# Walking the interface between a minibinder and a MerR family regulator

The starting design is an 80-residue minibinder that rests two helices against its target, a MerR family transcriptional regulator from Lactobacillaceae. The target sequence may represent just one domain of that protein.

Target: MTTCSINALAKLAGVSTRTLRFYDKKGLLRARRDLDNNYRYYDETEVDQLQRIMFLRLFDLPLDQIKKILDKSEAEQYQALNNQRQHIIVERDRLSSLLVNLDKTLATMKGASKMKDTEKFAAFKTKTINDNET

Starting design: SDDEGGMNSPEFKRKRRALKRKWKRRMAKLKRAYLKRLKAAKAAGSKKAIDEAEEAYDDKDDNYGERQHAEMEALKAEAQ

The two are predicted to dock like this:
């Protein structure tokens, strides 16, 4: 069974050791401990759980809610991650709209086209407004 | 051959005991330094100083545990 230290996991996941110790303290991600020297280590189970925590955190889900989700069944955790997948899709589409609008703004600054006032702010709204410029 | 003695050899067992004693002393020293620093931080009433003391201890504790584990694994490898 492959295990890693807190430093190795922090490097692998791109998080700080302070964050991992905080998750251990809060019960979100408990490290395994060597009985003799309190050596903190993680196996594949904890690596998978950390990934789930990171996905659930993407859109500011409170840590207490994440802990409750992680204490539930695999099916309930799957559904929570599926909801985060949907949030990622929405954010991707929003960013794509912002890029389109920014490209038009940049073109306007070069004098290549003019943009209607109604178009200038379309990509900042929470939902797409029907328009014909695209 | 000496390889049959491996991890059962008196030499390995002496090295293992010495290694454990070394780290037990280091951990005790670390804990005493931490408790002294924590007491001073509490007397000053500084939450920042308390947090820094706890963070520094946690970091060193993890570092020492990792080093002890690595040294024990190296000792086992030498015995094989």

The binder's second helix supplies most of the interface. Glu55, Asp58 and Asp62 face a basic patch formed by target Arg18, Arg21 and Arg40. Farther along, Glu66, Gln68 and His69 meet target Ser5, Asn7, Asn37 and Tyr39. From the first helix, Lys20 forms a salt bridge with target Asp36.

All structures and outcomes here are predictions, with no binding experiments behind them. Each round mutates the baseline, the best design so far, and is judged against it. Residues belong to the binder unless marked as the target's.

## The middle of the second helix

Round 1, Asp62Glu, is predicted to be very harmful. Aspartate lies against target Ile6 and forms salt bridges with target Arg21 and Arg40, whereas the glutamate variant cannot be placed reliably on the target. The charge is unchanged, so the extra methylene probably carries the carboxylate beyond the spot where those arginines can share it.

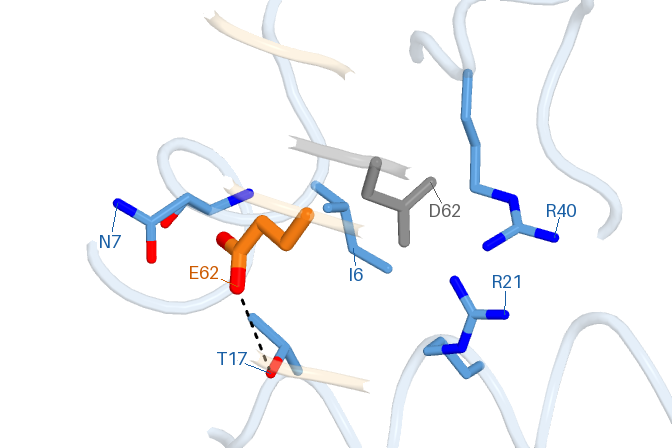
Asp62Glu, with the old side chain in gray, the new one in orange, and target Ile6, Asn7, Thr17, Arg21 and Arg40 in blue. Here and below, any dashes link polar atoms that lie close in one sampled model; the text goes by what most predictions agree on, which may be fewer bonds.

In round 2, Gly65Asp is predicted to be harmful. Glycine only grazes target Asn37 and Tyr39, and with aspartate the binding arrangement becomes uncertain. A position with little contact can look like an opening, yet it may have no room for a larger residue.

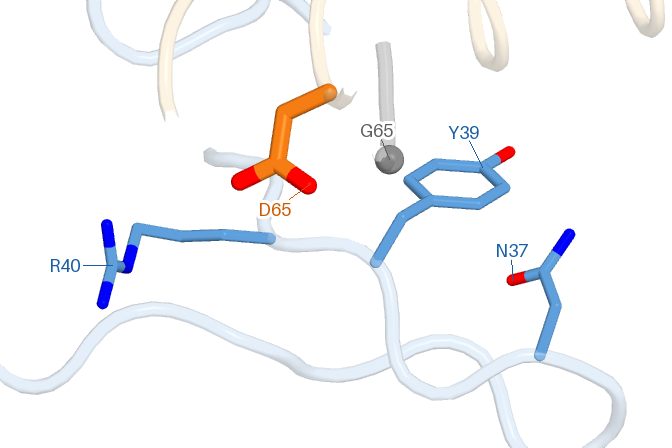
Gly65Asp beside target Asn37, Tyr39 and Arg40.

Round 3 tries Asp58Trp, which is predicted to be harmless but no improvement, so it is not kept. Either side chain rests against target Arg21. Elsewhere, Arg16 gains a salt bridge to target Asp36 while Gln68 loses its hydrogen bond to target Asn37, changes that may offset each other.

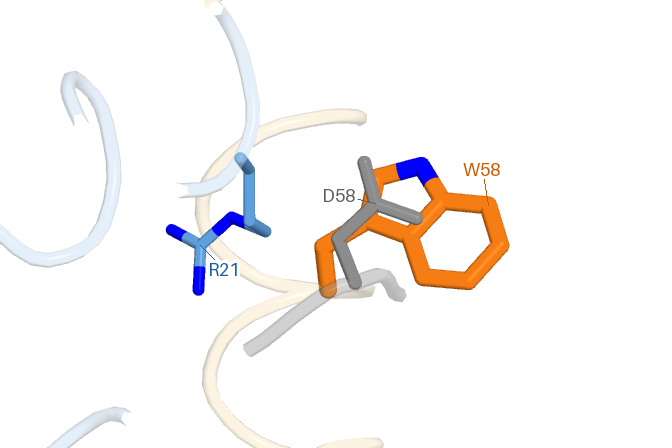
Asp58Trp beside target Arg21.

The prediction for Glu66Asn in round 4 is harmful. Glutamate hydrogen-bonds to target Ser5 and Asn7 and leans on target Ser5 and Tyr39. With asparagine, no dependable complex emerges, perhaps because a shorter, neutral side chain cannot satisfy the same partners.

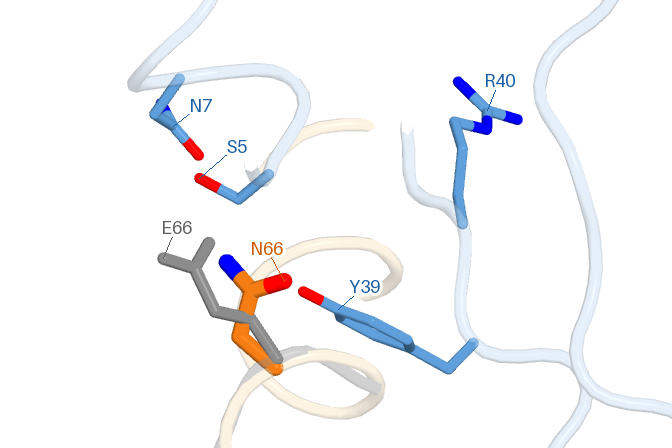
Glu66Asn among target Ser5, Asn7, Tyr39 and Arg40.

Round 5 makes Glu66Asp, also predicted to be harmful. Aspartate keeps the charge but only brushes target Ser5, Asn7 and Tyr39, which suggests that reach matters here. Glu55 also stops packing against target Arg18, and Gln68 loses its hydrogen bond to target Asn37.

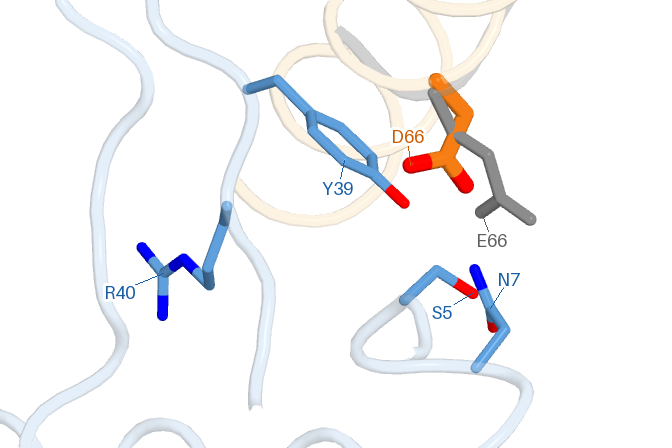
Glu66Asp among target Ser5, Asn7, Tyr39 and Arg40.

Asp59Tyr, in round 6, is predicted to do harm. The aspartate makes only glancing contact with target Thr17 and Arg21, yet the tyrosine variant has no well-defined placement. The contacts alone do not explain this, though added bulk or lost charge near an arginine could contribute.

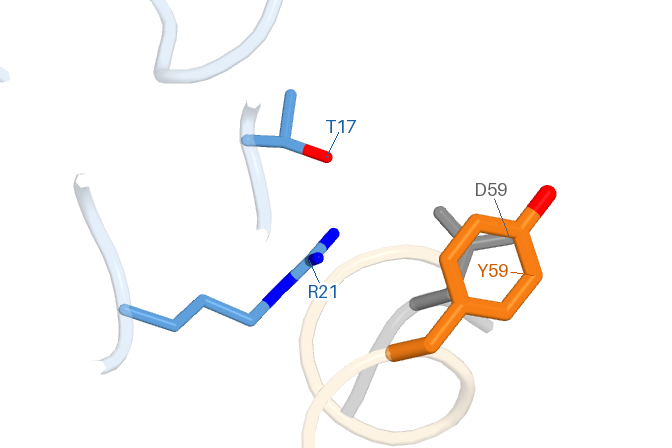
Asp59Tyr near target Thr17 and Arg21.

Round 7 brings Asp58Ala, which is predicted to be helpful and enters the baseline. Alanine still sits against target Arg21. Asp51 gains a salt bridge with target Arg18 and Asn63 a hydrogen bond to target Asn7, although Gln68 gives up its bond to target Asn37. Tryptophan also removed the charge, without benefit, so alanine's small size or preference for helices may be what lets its neighbors settle.

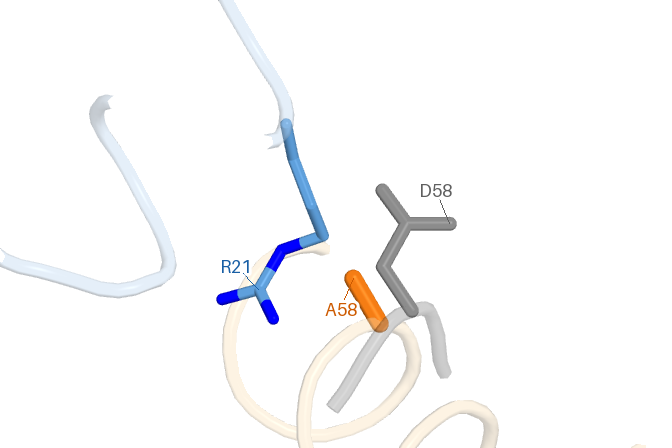
Asp58Ala beside target Arg21.

## Facing the target's arginines

Round 8 combines Glu55Lys/Asp62Gln/Gly65Glu and is predicted to be severely harmful. In the baseline, Glu55 lies along target Arg18 and now pairs with target Arg21, Asp62 bridges target Arg21 and Arg40, and Gly65 skims target Tyr39. The variant has no convincing fit. Charge reversal, charge loss and crowding are all plausible causes, and this round cannot separate them.

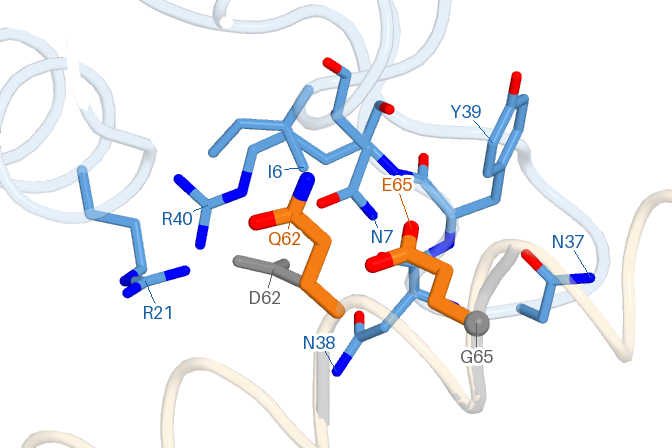
Asp62Gln/Gly65Glu, superimposed on the baseline's pose, near target Ile6, Arg21, Asn37, Tyr39 and Arg40.

For Asp62Trp in round 9, the predicted harm is large. Aspartate nestles against target Ile6 and Arg40 while making its salt bridges, and with tryptophan the binder loses any reliable placement. A bulky, neutral ring presumably fits poorly and leaves the arginines without their counter-charge.

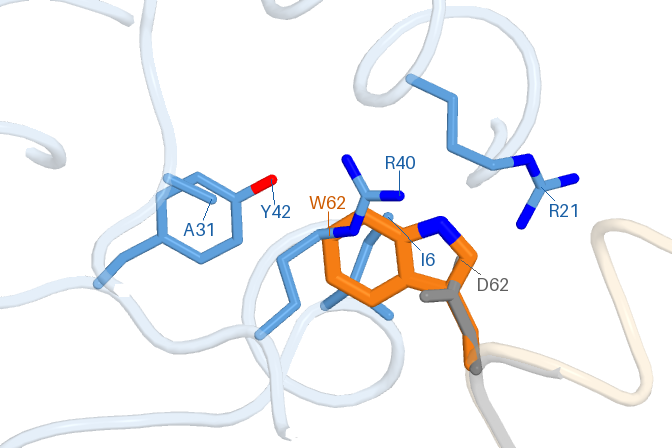
Asp62Trp, superimposed on the baseline's pose, with target Ile6, Arg21, Ala31, Arg40 and Tyr42.

Round 10, Glu55Asp/Ala58Asp/Asp62Glu, is predicted to be very harmful. All the replaced residues touch target Arg21, and although every replacement is acidic, no trustworthy complex results. Asp62Glu was damaging alone and may be enough to explain this. Negative charge seems to need the right geometry.

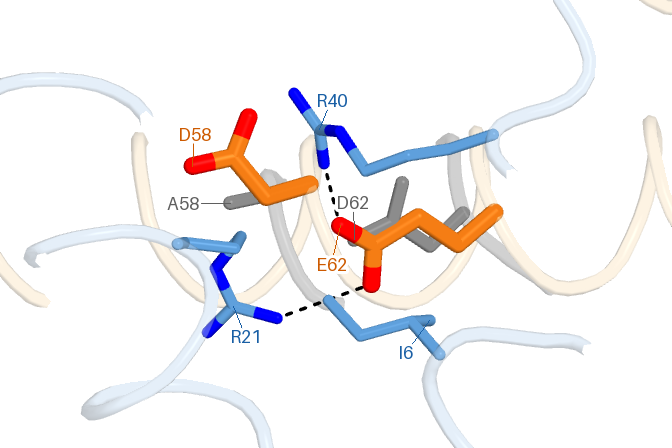
Ala58Asp/Asp62Glu with target Ile6, Arg21 and Arg40.

Glu55Arg follows in round 11 and is predicted to be strongly harmful. Glutamate offers packing against target Arg18 and a salt bridge to target Arg21, while arginine leaves the binder's position unresolved. Repulsion between like charges is the likely reason.

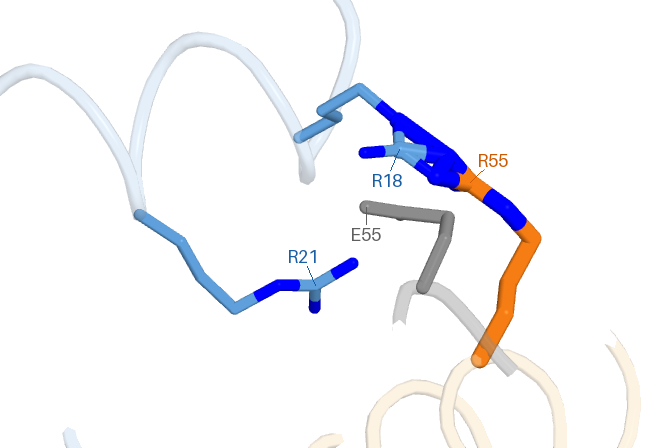
Glu55Arg facing target Arg18 and Arg21.

## Around the target's Asp36 and Asn37 loop

In round 12, Gln68Asn is predicted to be helpful, and it is carried forward. Both amides rest against target Asn37, but the shorter one also hydrogen-bonds to that residue's backbone. Trp23 now contacts target Asn37, Met27 contacts target Asn38, and Asp61 forms a salt bridge with target Arg33. The shorter side chain may let this loop sit more snugly against both helices.

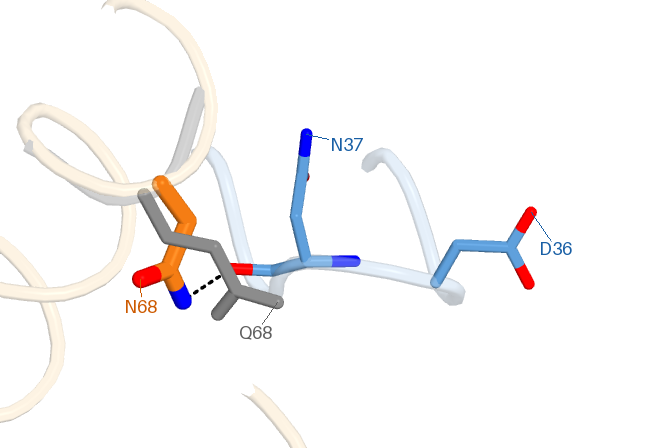
Gln68Asn beside target Asp36 and Asn37.

Round 13 tests Asp61Asn, with a neutral prediction that leaves the baseline unchanged. Asparagine loses the salt bridge to target Arg33 but retains aspartate's hydrogen bond to target Asn38. That salt bridge apparently adds little, as can happen when water competes for the charges.

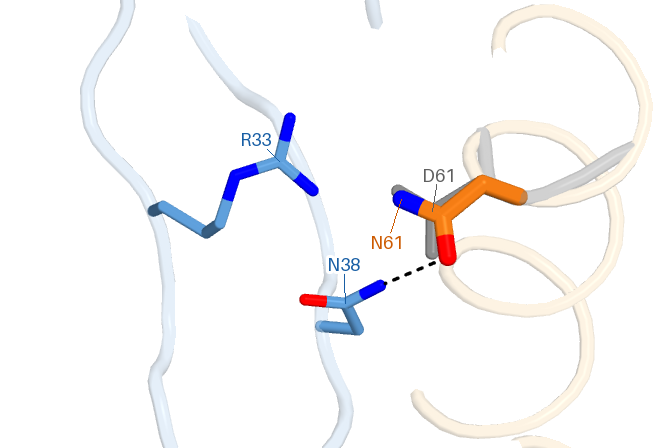
Asp61Asn near target Arg33 and Asn38.

Gly65Tyr, in round 14, is predicted to be highly harmful. Where glycine lightly touches target Asn37, Asn38 and Tyr39, tyrosine presses against target Asn38. Met27 loses its contact there, and Asp61 loses its bonds to target Arg33 and Asn38. Together with Gly65Asp, this suggests that added bulk obstructs the helix's close approach.

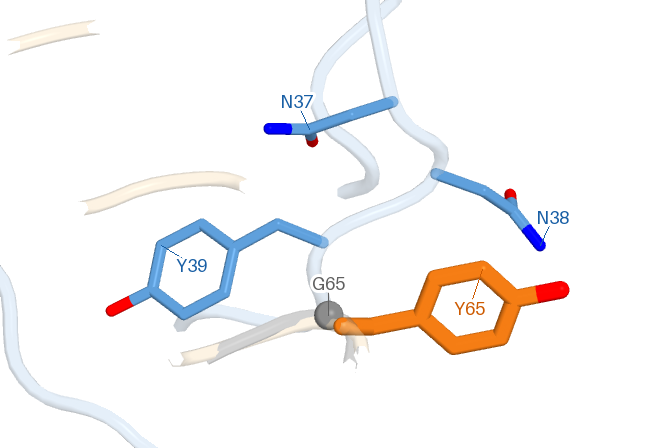
Gly65Tyr beside target Asn37, Asn38 and Tyr39.

Round 15 introduces Trp23His/Asp62His/Asn68Leu, and the predicted harm is severe. The variant has no credible docking arrangement. It shrinks the ring lying on target Asp36 and Asn37, removes the charge facing target Arg21 and Arg40, and replaces the amide bonded to the backbone of target Asn37. Earlier rounds make position 62 a suspect, but no single mutation can be blamed.

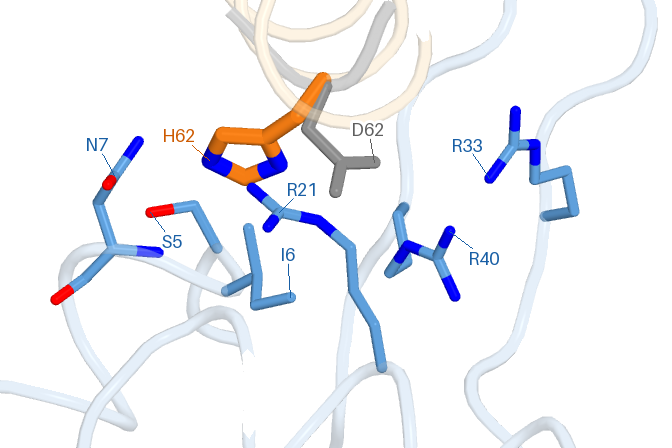
Asp62His, superimposed on the baseline's pose, near target Ile6, Arg21, Arg33 and Arg40.

## Along the target's Asn38 and Tyr39 strand

In round 16, Glu66Ser is predicted to be very harmful. Serine scarcely reaches target Ser5 and Tyr39, and the hydrogen bonds from this position to target Ser5 and Asn7 disappear. Met27 also parts from target Asn38, and Asn68 loses its bond to the target backbone. Glutamate's reach may therefore steady the neighboring contacts too.

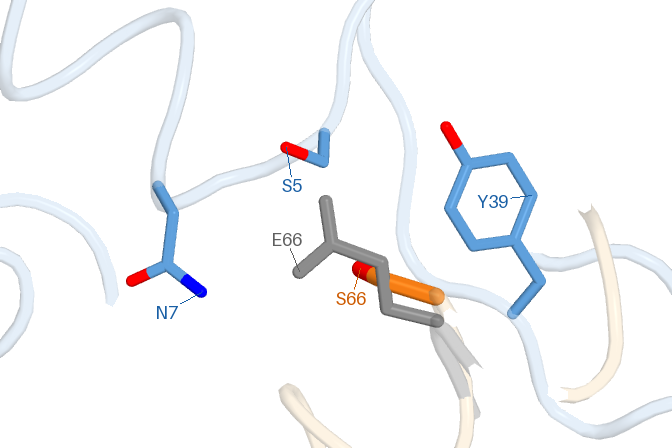
Glu66Ser with target Ser5, Asn7 and Tyr39.

Round 17 makes Lys20Arg/Asp61Asn/Tyr64Asn, which is predicted to be helpful and becomes the baseline. Arg20 keeps lysine's salt bridge to target Asp36, though not its packing. Asn61 gives up the salt bridge to target Arg33 but both hydrogen-bonds to and rests against target Asn38. Neither residue at position 64 makes lasting contact, while Met27 gains contact with target Asn37. Asp61Asn alone was neutral, so the gain presumably involves the other mutations or the combination; the contacts do not settle which.

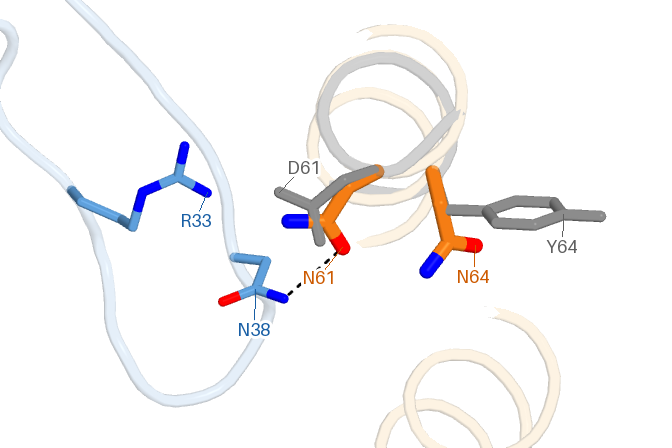
Asp61Asn/Tyr64Asn with target Arg33 and Asn38.

## The interface as a whole

The best design carries Lys20Arg/Asp58Ala/Asp61Asn/Tyr64Asn/Gln68Asn. It is predicted to be far better than the start, with a confidently modelled interface.

Final design: SDDEGGMNSPEFKRKRRALRRKWKRRMAKLKRAYLKRLKAAKAAGSKKAIDEAEEAYADKNDNNGERNHAEMEALKAEAQ

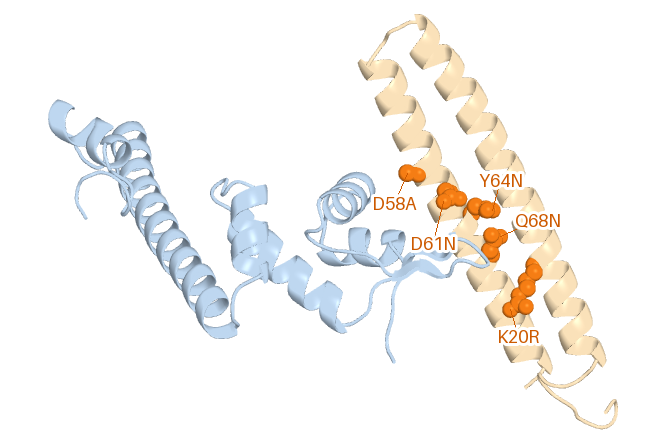
The whole final complex, with the target in pale blue, the binder in pale orange, and side chains that differ from the start as orange spheres.

The predictions favor precisely placed acids against the target's arginines. Asp62 is central, pairing with target Arg21, Arg33 and Arg40 in the final model, while Glu55 and Asp59 also engage target Arg21. Position 66 favors glutamate, long enough to hydrogen-bond to target Ser5 and Asn7, with Asn63 bonding to target Asn7 and His69 lying against target Tyr39 nearby.

Among these anchors, the models prefer small residues: alanine at 58 and glycine at 65. Around the target's loop they favor asparagine at 68 and accept aspartate or asparagine at 61, with Trp23 and Met27 providing packing and a basic residue at 20 facing target Asp36. The changes they argue against are positive charge at 55, tyrosine at 59, added bulk at 65, a shorter side chain at 66, and replacing Asp62, even with glutamate.